# Review of a minibinder against prefoldin subunit 1

The starting design is a 78-residue minibinder in which two helices lead into a pair of strands joined by a loop. Prediction gives it no settled position on its target, prefoldin subunit 1 from leotiomyceta, whose sequence here may represent a single domain.

Target sequence: MNQNTKVSPGPPNRLTTPSNTPTVSESPKLTRNPPKQLLQEIESRAIASQQQISLTKAHMTAKQRDIRMLQLTSKELSELPSETNVYEGCGKMFVNVPVDTVNKRLTRESGEAAAEITNLEKKLQYHETTNQKSRENLEQILKSGRA

Starting design: SDEELAQFFSADILEALLAFLEEQLEQGFSDVRIIPTPNGSLIVQVEPPSNPEEARKKIKAEIERVKRILKIVEEREQ

Modelled complex:
Amino acid sequence: MNQNTKVSPGPPNRLTTPSNTPTVSESPKLTRNPPKQLLQEIESRAIASQQQISLTKAHMTAKQRDIRMLQLTSKELSELPSETNVYEGCGKMFVNVPVDTVNKRLTRESGEAAAEITNLEKKLQYHETTNQKSRENLEQILKSGRA
Amino acid sequence: SDEELAQFFSADILEALLAFLEEQLEQGFSDVRIIPTPNGSLIVQVEPPSNPEEARKKIKAEIERVKRILKIVEEREQ
């Protein structure tokens, strides 16, 4: 199988580039074929996906702490009589709020946090897959370019 | 621990809590329970004390704890 597959017919002759006009068409885009630029693009994707992995994990950890705090807060509030005076911090002041209003909000916030954890797990899987594919692409290009 | 709680609260809410606790100490008849929430919010329960002397001791102890946490938060902002 030694047909000359390393010769593309026509080095840049396919691109008739009378590059005397500042057009979007071919002159700047011709550089997209050099191996260095392709490697830089793939390395950039691997770096970006790794940053997203780290950010997503940090968000998940923070959200998991929020859920634990919401559960503790709800447990403590459920032990109170229904007409107990409760104040909630708002900026620089505390305001009187009904216990039922706080409980409803905490229940809603717990559901939203659980849904966000599920979404963050999906994002994490996506970014891990993207990172792995970028690393595999890089390895293949380096193997192809070693000749 | 005070350092872990310092991660949840801003100086503003801690100053507000300190003012609230000092007001309760001046009134001299509150039993105060502080319940943290996510995002640095606080819930404060206030009820009549069954033992006023113990309630005053608890409020004084909470004031000192809040002052320690506020110092940690302020040192981070430097």
């Amino acid at each position: 199988m030694n047909q000359n597959t390393k010769v593309s017919p026509g080095p840049p002759n396919r691109l008739t580039t009378p590059s005397n006009t500042p057009t979007v068409s071919e002159s700047p885009k011709l550089t997209r074929n050099p191996p260095k630029q392709l490697l830089q693009e793939i390395e950039s994707r691997a770096i970006a996906s790794q940053q997203q992995i780290s950010l997503t994990k940090a968000h998940m950890t923070a959200k998991q702490r929020d859920i634990r705090m919401l559960q503790l807060t709800s447990k403590e509030l459920s032990e109170l009589p229904s007409e107990t005076n409760v104040y909630e911090g708002c900026g620089k002041m505390f305001v009187n709020v009904p216990v039922d209003t706080v409980n409803k909000r905490l229940t809603r916030e717990s559901g939203e946090a659980a849904a966000e954890i599920t979404n963050l797990e999906k994002k994490l899987q996506y970014h891990e897959t993207t990172n792995q594919k970028s690393r595999e692409n890089l390895e293949q290009i380096l193997k192809s370019g070693r000749a | 621990s005070d350092e872990e709680l310092a991660q949840f609260f801003s100086a503003d809410i801690l100053e507000a809590l300190l003012a609230f606790l000092e007001e309760q100490l001046e009134q001299g008849f509150s039993d105060v329970r502080i319940i943290p929430t996510p995002n640095g919010s606080l819930i404060v329960q206030v009820e009549p004390p069954s033992n006023p002397e113990e309630a005053r001791k608890k409020i004084k102890a909470e004031i000192e704890r809040v002052k320690r946490i506020l110092k940690i938060v302020e040192e981070r902002e430097q």

All structures and binding effects described here come from a structure prediction model, not from experiments. Each trial alters the working design, meaning the best design so far, and is compared with it.

## Trial 1: Arg33→Ser and Ile35→Glu

Arg33→Ser and Ile35→Glu, both in the binder's first strand, are together computed to be unfavorable. The strand trades a positive charge and a hydrophobic side chain for a small polar group and a negative charge. Neither version is placed reliably, so contacts cannot explain the result.

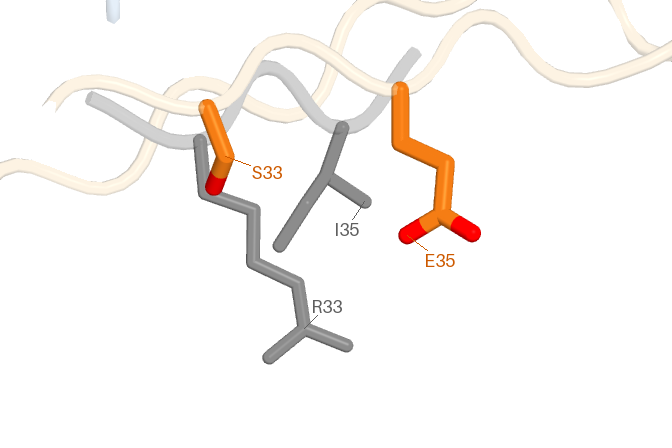
Arg33→Ser and Ile35→Glu, with the old binder laid onto the new pose; close-ups show old side chains in gray, new ones in orange and target residues in blue, though none is near enough to draw here. The close-ups each come from a single predicted structure, whose polar contacts are dashed; only those that persist from model to model count as bonds in the text.

## Trial 2: Ile43→Leu and Val44→Ala

With Ile43→Leu and Val44→Ala in the binder's second strand, predicted binding is essentially unchanged. Both positions stay nonpolar but lose the β-branching that generally suits strands. The binder's placement remains uncertain, and the changes are not kept.

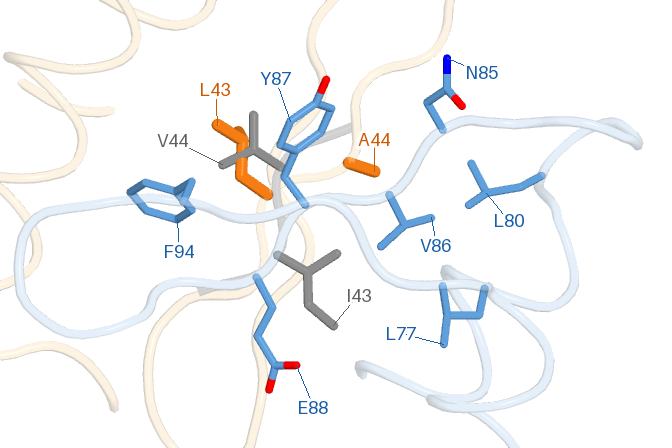
Ile43→Leu and Val44→Ala, with target residues including Leu77, Leu80, Tyr87 and Phe94.

## Trial 3: Phe20→Trp

Phe20→Trp, in the binder's second helix, leaves the modelled interaction about as it was. The larger aromatic ring offers more surface for burial, but no definite binding mode emerges. Phenylalanine stays.

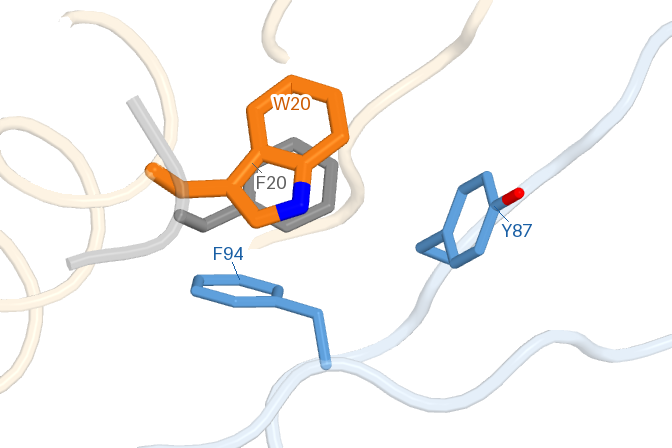
Phe20→Trp beside target Tyr87 and Phe94.

## Trial 4: Leu42→Glu and Gln45→Arg

The variant carrying Leu42→Glu and Gln45→Arg is expected to be a weaker binder. Its second strand gains two charges, which could be costly to bury, though there are no dependable contacts to confirm this. Both changes are dropped.

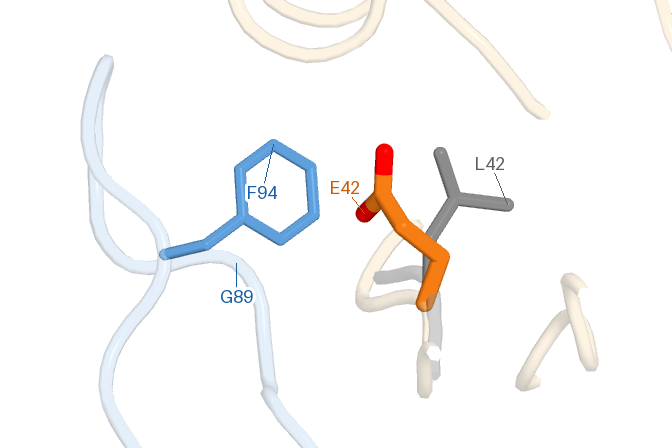
Leu42→Glu near target Gly89 and Phe94.

## Trial 5: Asp12→Gln

Asp12→Gln, in the binder's second helix, is computed to be roughly neutral. Removing the negative charge and lengthening the side chain does not settle the binder on the target, and the change is not adopted.

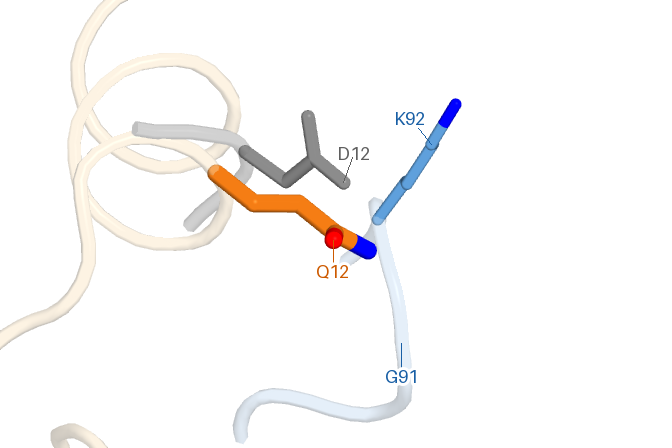
Asp12→Gln with target Gly91 and Lys92.

## Trial 6: Pro36→Val

After Pro36→Val in the binder's first strand, predicted binding is about the same. Valine supplies the backbone NH that proline lacks and usually fits strands well, yet the docking stays unresolved. Proline is retained.

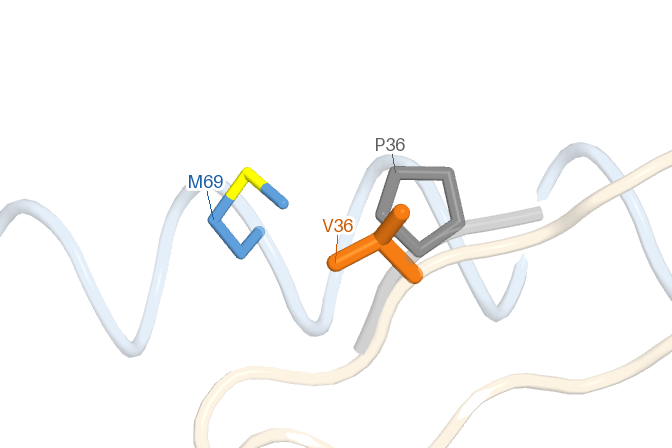
Pro36→Val next to target Met69.

## Trial 7: Phe8→Leu and Ile43→Asp

Phe8→Leu in the binder's first helix, combined with Ile43→Asp in its second strand, is predicted to impair binding. Lost hydrophobic surface or aspartate's poor fit to strands might be responsible, but neither pose is trustworthy enough to tell. The starting sequence remains the working design.

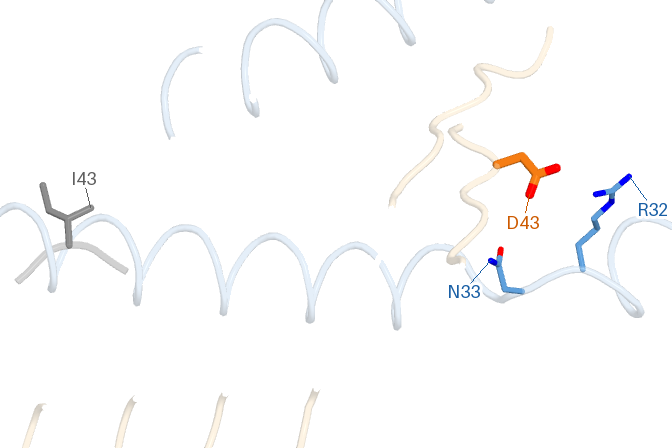
Ile43→Asp with target Arg32 and Asn33, the old binder laid onto the new pose.

## Trial 8: Asp12→Glu and Asn39→Tyr

With Asp12→Glu in the binder's second helix and Asn39→Tyr in the loop between its strands, the modelled interaction gets stronger. Both changes enter the working design, which now has a well-defined position.

Binder Tyr39 lies against target Glu88, Arg105, Leu106 and Glu109, while binder Glu12 rests on target Lys92. Tyrosine plausibly suits its mixed patch because the ring can cover leucine and the aliphatic stems of charged residues, while the hydroxyl tolerates polar surroundings. Glutamate reaches farther than aspartate and complements lysine's charge. Either change, or both, could account for the gain.

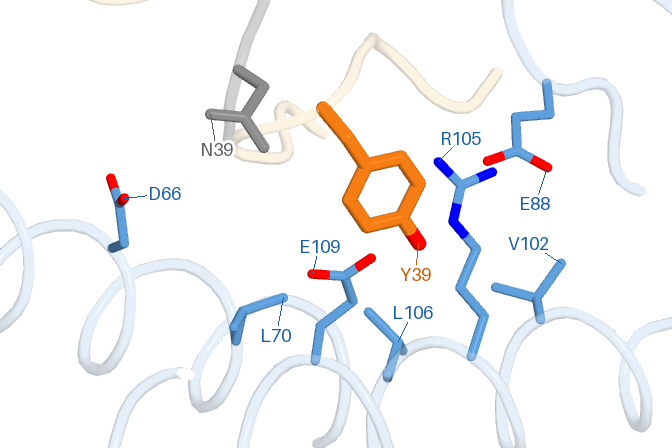
Asn39→Tyr among target residues including Leu70, Glu88, Arg105, Leu106 and Glu109.

## Trial 9: Ala16→Tyr

Ala16→Tyr, in the binder's second helix, is computed to be strongly unfavorable. The alanine sits against target Lys92 and Phe94, and with tyrosine the binder loses its defined position. The helix probably approaches the target too closely here to admit a large ring, so alanine stays.

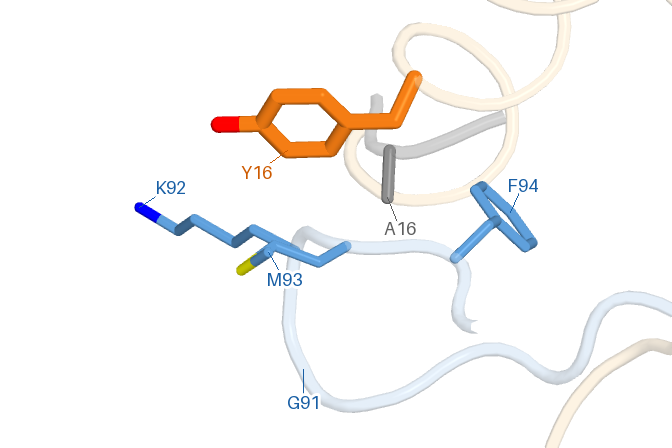
Ala16→Tyr with target Gly91, Lys92, Met93 and Phe94.

## Trial 10: Phe8→Leu and Arg33→Tyr

When Phe8→Leu in the binder's first helix is paired with Arg33→Tyr in its first strand, predicted binding is reduced. In the working design, binder Phe8 touches target Arg65 and Met69, and binder Arg33 forms a salt bridge with target Glu76. The variant cannot be placed reliably and is discarded. Losing the charge pair is a plausible cause, although the smaller side chain at binder position 8 may contribute.

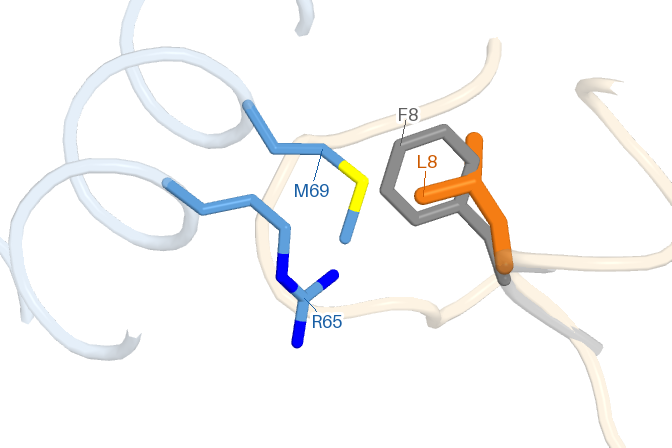
Phe8→Leu with target Arg65 and Met69, the variant laid onto the earlier design's pose.

## Trial 11: Glu12→Tyr and Glu15→Arg

Glu12→Tyr and Glu15→Arg, in the binder's second helix, make the modelled interaction weaker. Beforehand, binder Glu12 meets target Lys92 and binder Glu15 has no consistent partner; afterwards, the whole pose is uncertain. A more positive helix may be less suited to that lysine, or the tyrosine may be too bulky. Both glutamates are retained.

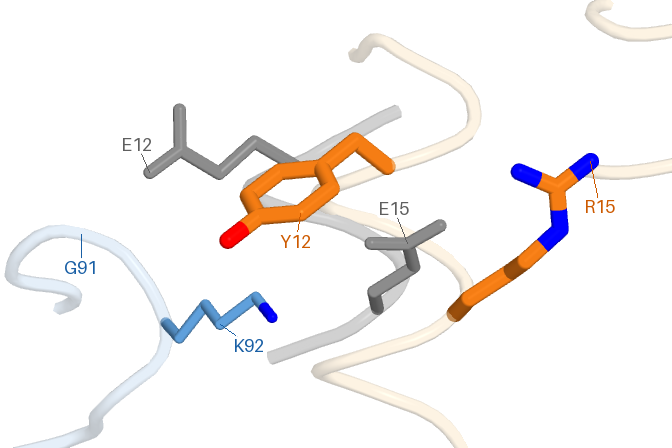
Glu12→Tyr and Glu15→Arg with target Gly91 and Lys92.

## Trial 12: Gln45→Ile

Gln45→Ile, in the binder's second strand, is predicted to improve binding greatly and joins the working design. The glutamine lies against target Tyr87 and hydrogen-bonds to it, while its backbone pairs with that of target Asn85. Isoleucine instead nestles against target Leu77 and Leu80.

Covering these leucines with a hydrophobic, strand-favoring side chain is the likely benefit. The gain comes even though binder Phe8 leaves target Arg65 and Met69, and binder Ile35 loses contact with target Glu76.

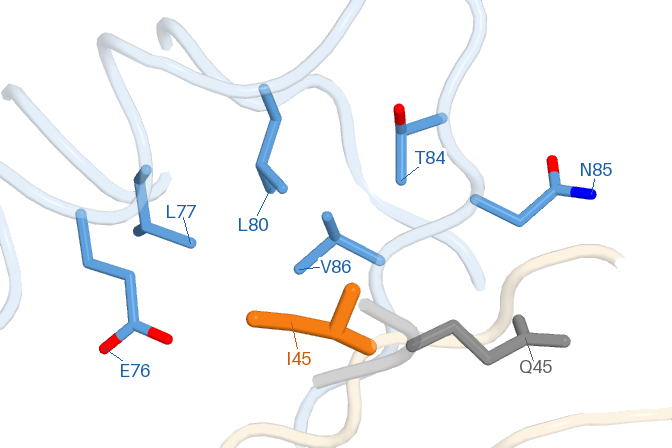
Gln45→Ile with target residues including Leu77, Leu80 and Asn85, the old binder laid onto the new pose.

## Trial 13: Glu12→Asp and Ile45→Val

Glu12→Asp and Ile45→Val each shorten a binder side chain by one carbon, and the result is expected to be a weaker binder. Binder residue 12 keeps target Lys92 but loses Gly91, and binder residue 45 keeps target Leu80 but loses Leu77.

Elsewhere, binder Phe8 and Ile13 gain contact with target Met69 and Gly89 respectively, and the backbone of binder Pro36 hydrogen-bonds to target Thr73. These additions apparently fail to offset the shorter reach at one or both positions. Neither change is kept.

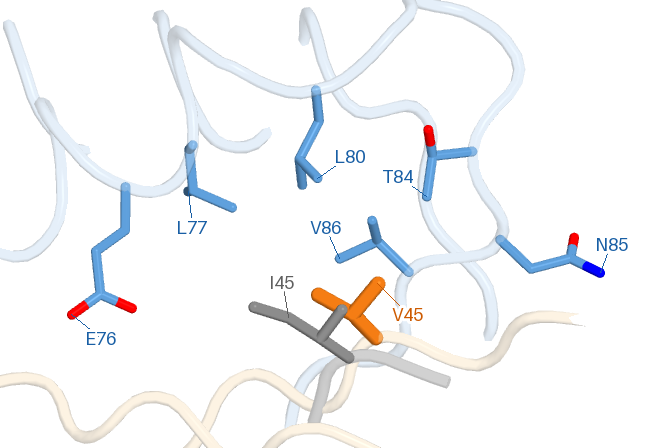
Ile45→Val with target residues including Leu77, Leu80 and Val86.

## Trial 14: Ile35→Tyr and Pro38→Ile

With Ile35→Tyr in the binder's first strand and Pro38→Ile in the following loop, predicted binding is sharply reduced. In the working design, binder Ile35 contacts target Thr73, and binder Pro38 rests on Asp66 and Leu70 of the same target helix. The variant has no clear binding mode and is set aside. Tyrosine may crowd that helix, or removing proline may loosen the loop that presents binder Tyr39.

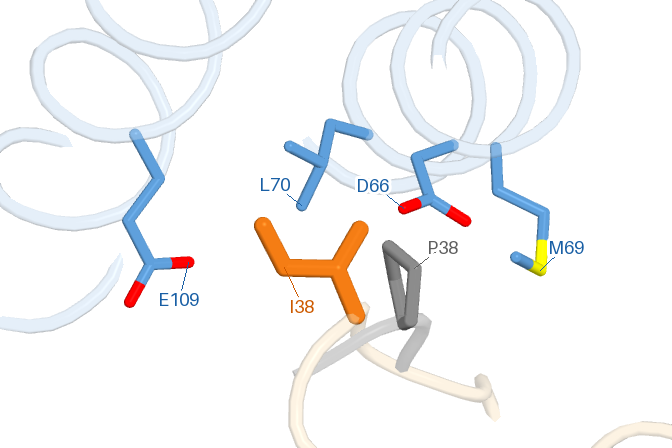
Pro38→Ile with target Asp66, Met69, Leu70 and Glu109.

## Trial 15: Glu22→Lys and Ser41→Gln

Glu22→Lys in the binder's second helix and Ser41→Gln in its second strand are together computed to be favorable, and both are carried forward. Binder residue 22 has no persistent target contact in either form. Binder Gln41 preserves serine's hydrogen bond to the backbone of target Gly89 and adds packing against target Glu88 and Gly89.

Meanwhile, binder Glu12 leaves target Lys92, binder Tyr39 loses a hydrogen bond to target Glu88, and binder Leu42 loses its backbone pairing with target Gly89. Glutamine's extra reach may outweigh these losses, but an effect of the charge reversal cannot be excluded.

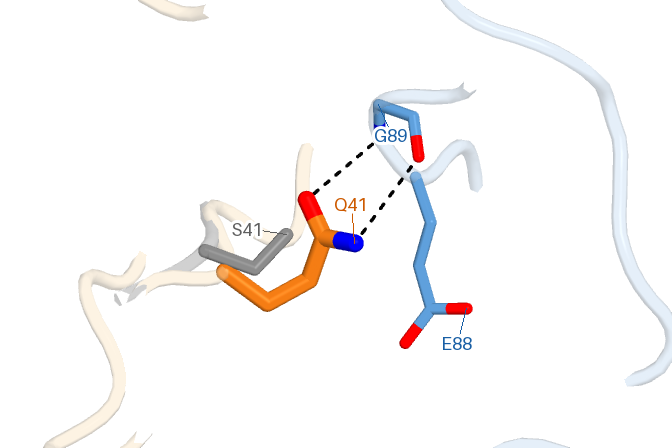
Ser41→Gln beside target Glu88 and Gly89.

## Trial 16: Arg33→Lys and Tyr39→His

After Arg33→Lys in the binder's first strand and Tyr39→His in its loop, the modelled interaction gets much weaker. Lysine maintains the salt bridge to target Glu76. Histidine, however, only grazes target Asp66, whereas tyrosine covers target Leu70, Arg105, Leu106 and Glu109.

Binder Gln41 also loses its contact with target Glu88 and its hydrogen bond to target Gly89, and binder Ile43 parts from target Val102, although binder Glu12 regains target Lys92. This pattern suggests that the smaller, more polar ring is the main cause, but that change is not tested alone. The working design stands.

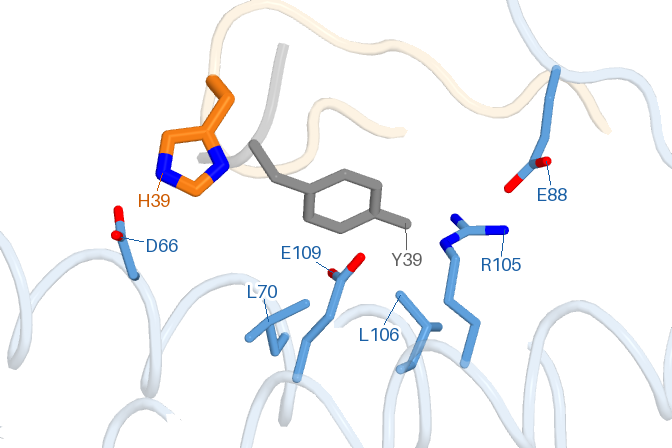
Tyr39→His with target residues including Asp66, Leu70, Arg105, Leu106 and Glu109.

## The combined changes: Asp12→Glu, Glu22→Lys, Asn39→Tyr, Ser41→Gln and Gln45→Ile

The best design overall comes from trial 15 and includes the changes from trials 8 and 12. Its interface is predicted with confidence, and it is expected to be a far stronger binder than the starting design.

Final design: SDEELAQFFSAEILEALLAFLKEQLEQGFSDVRIIPTPYGQLIVIVEPPSNPEEARKKIKAEIERVKRILKIVEEREQ

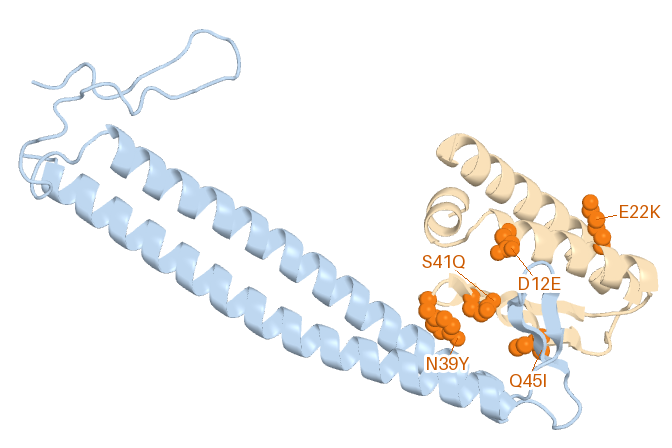
The whole final complex, with the target in pale blue, the binder in pale orange and side chains that differ from the start as orange spheres.

## What this target wants from a binder

The predictions favor a binder strand that pairs with a target strand and covers the neighboring hydrophobic surface. Binder Val44 and Val46 make backbone hydrogen bonds with target Tyr87 and Asn85 respectively, and binder Ile43 meets target Leu77 and Val102. Isoleucine at binder position 45, reaching both target Leu77 and Leu80, is the one predicted gain traced to a single change.

In the binder's loop, the models favor a large aromatic at position 39, with tyrosine spanning target Leu70, Arg105, Leu106 and Glu109. Nearby, binder Gln41 offers a hydrogen bond to the backbone of target Gly89. Nonpolar binder Ile35 and Pro38 follow the target helix, and a positive charge at binder position 33 pairs with target Glu76. These preferences rest on paired changes and are less certain.

The binder's second helix gathers Ile13, Ala16, Leu17 and Phe20 around target Phe94, and the predictions favor keeping binder position 16 small. They argue against tyrosine there and, more tentatively, against charges at binder positions 42, 43 and 45, shorter side chains at 12 and 45, bulkier replacements at 35 and 38, and a smaller polar residue at 39.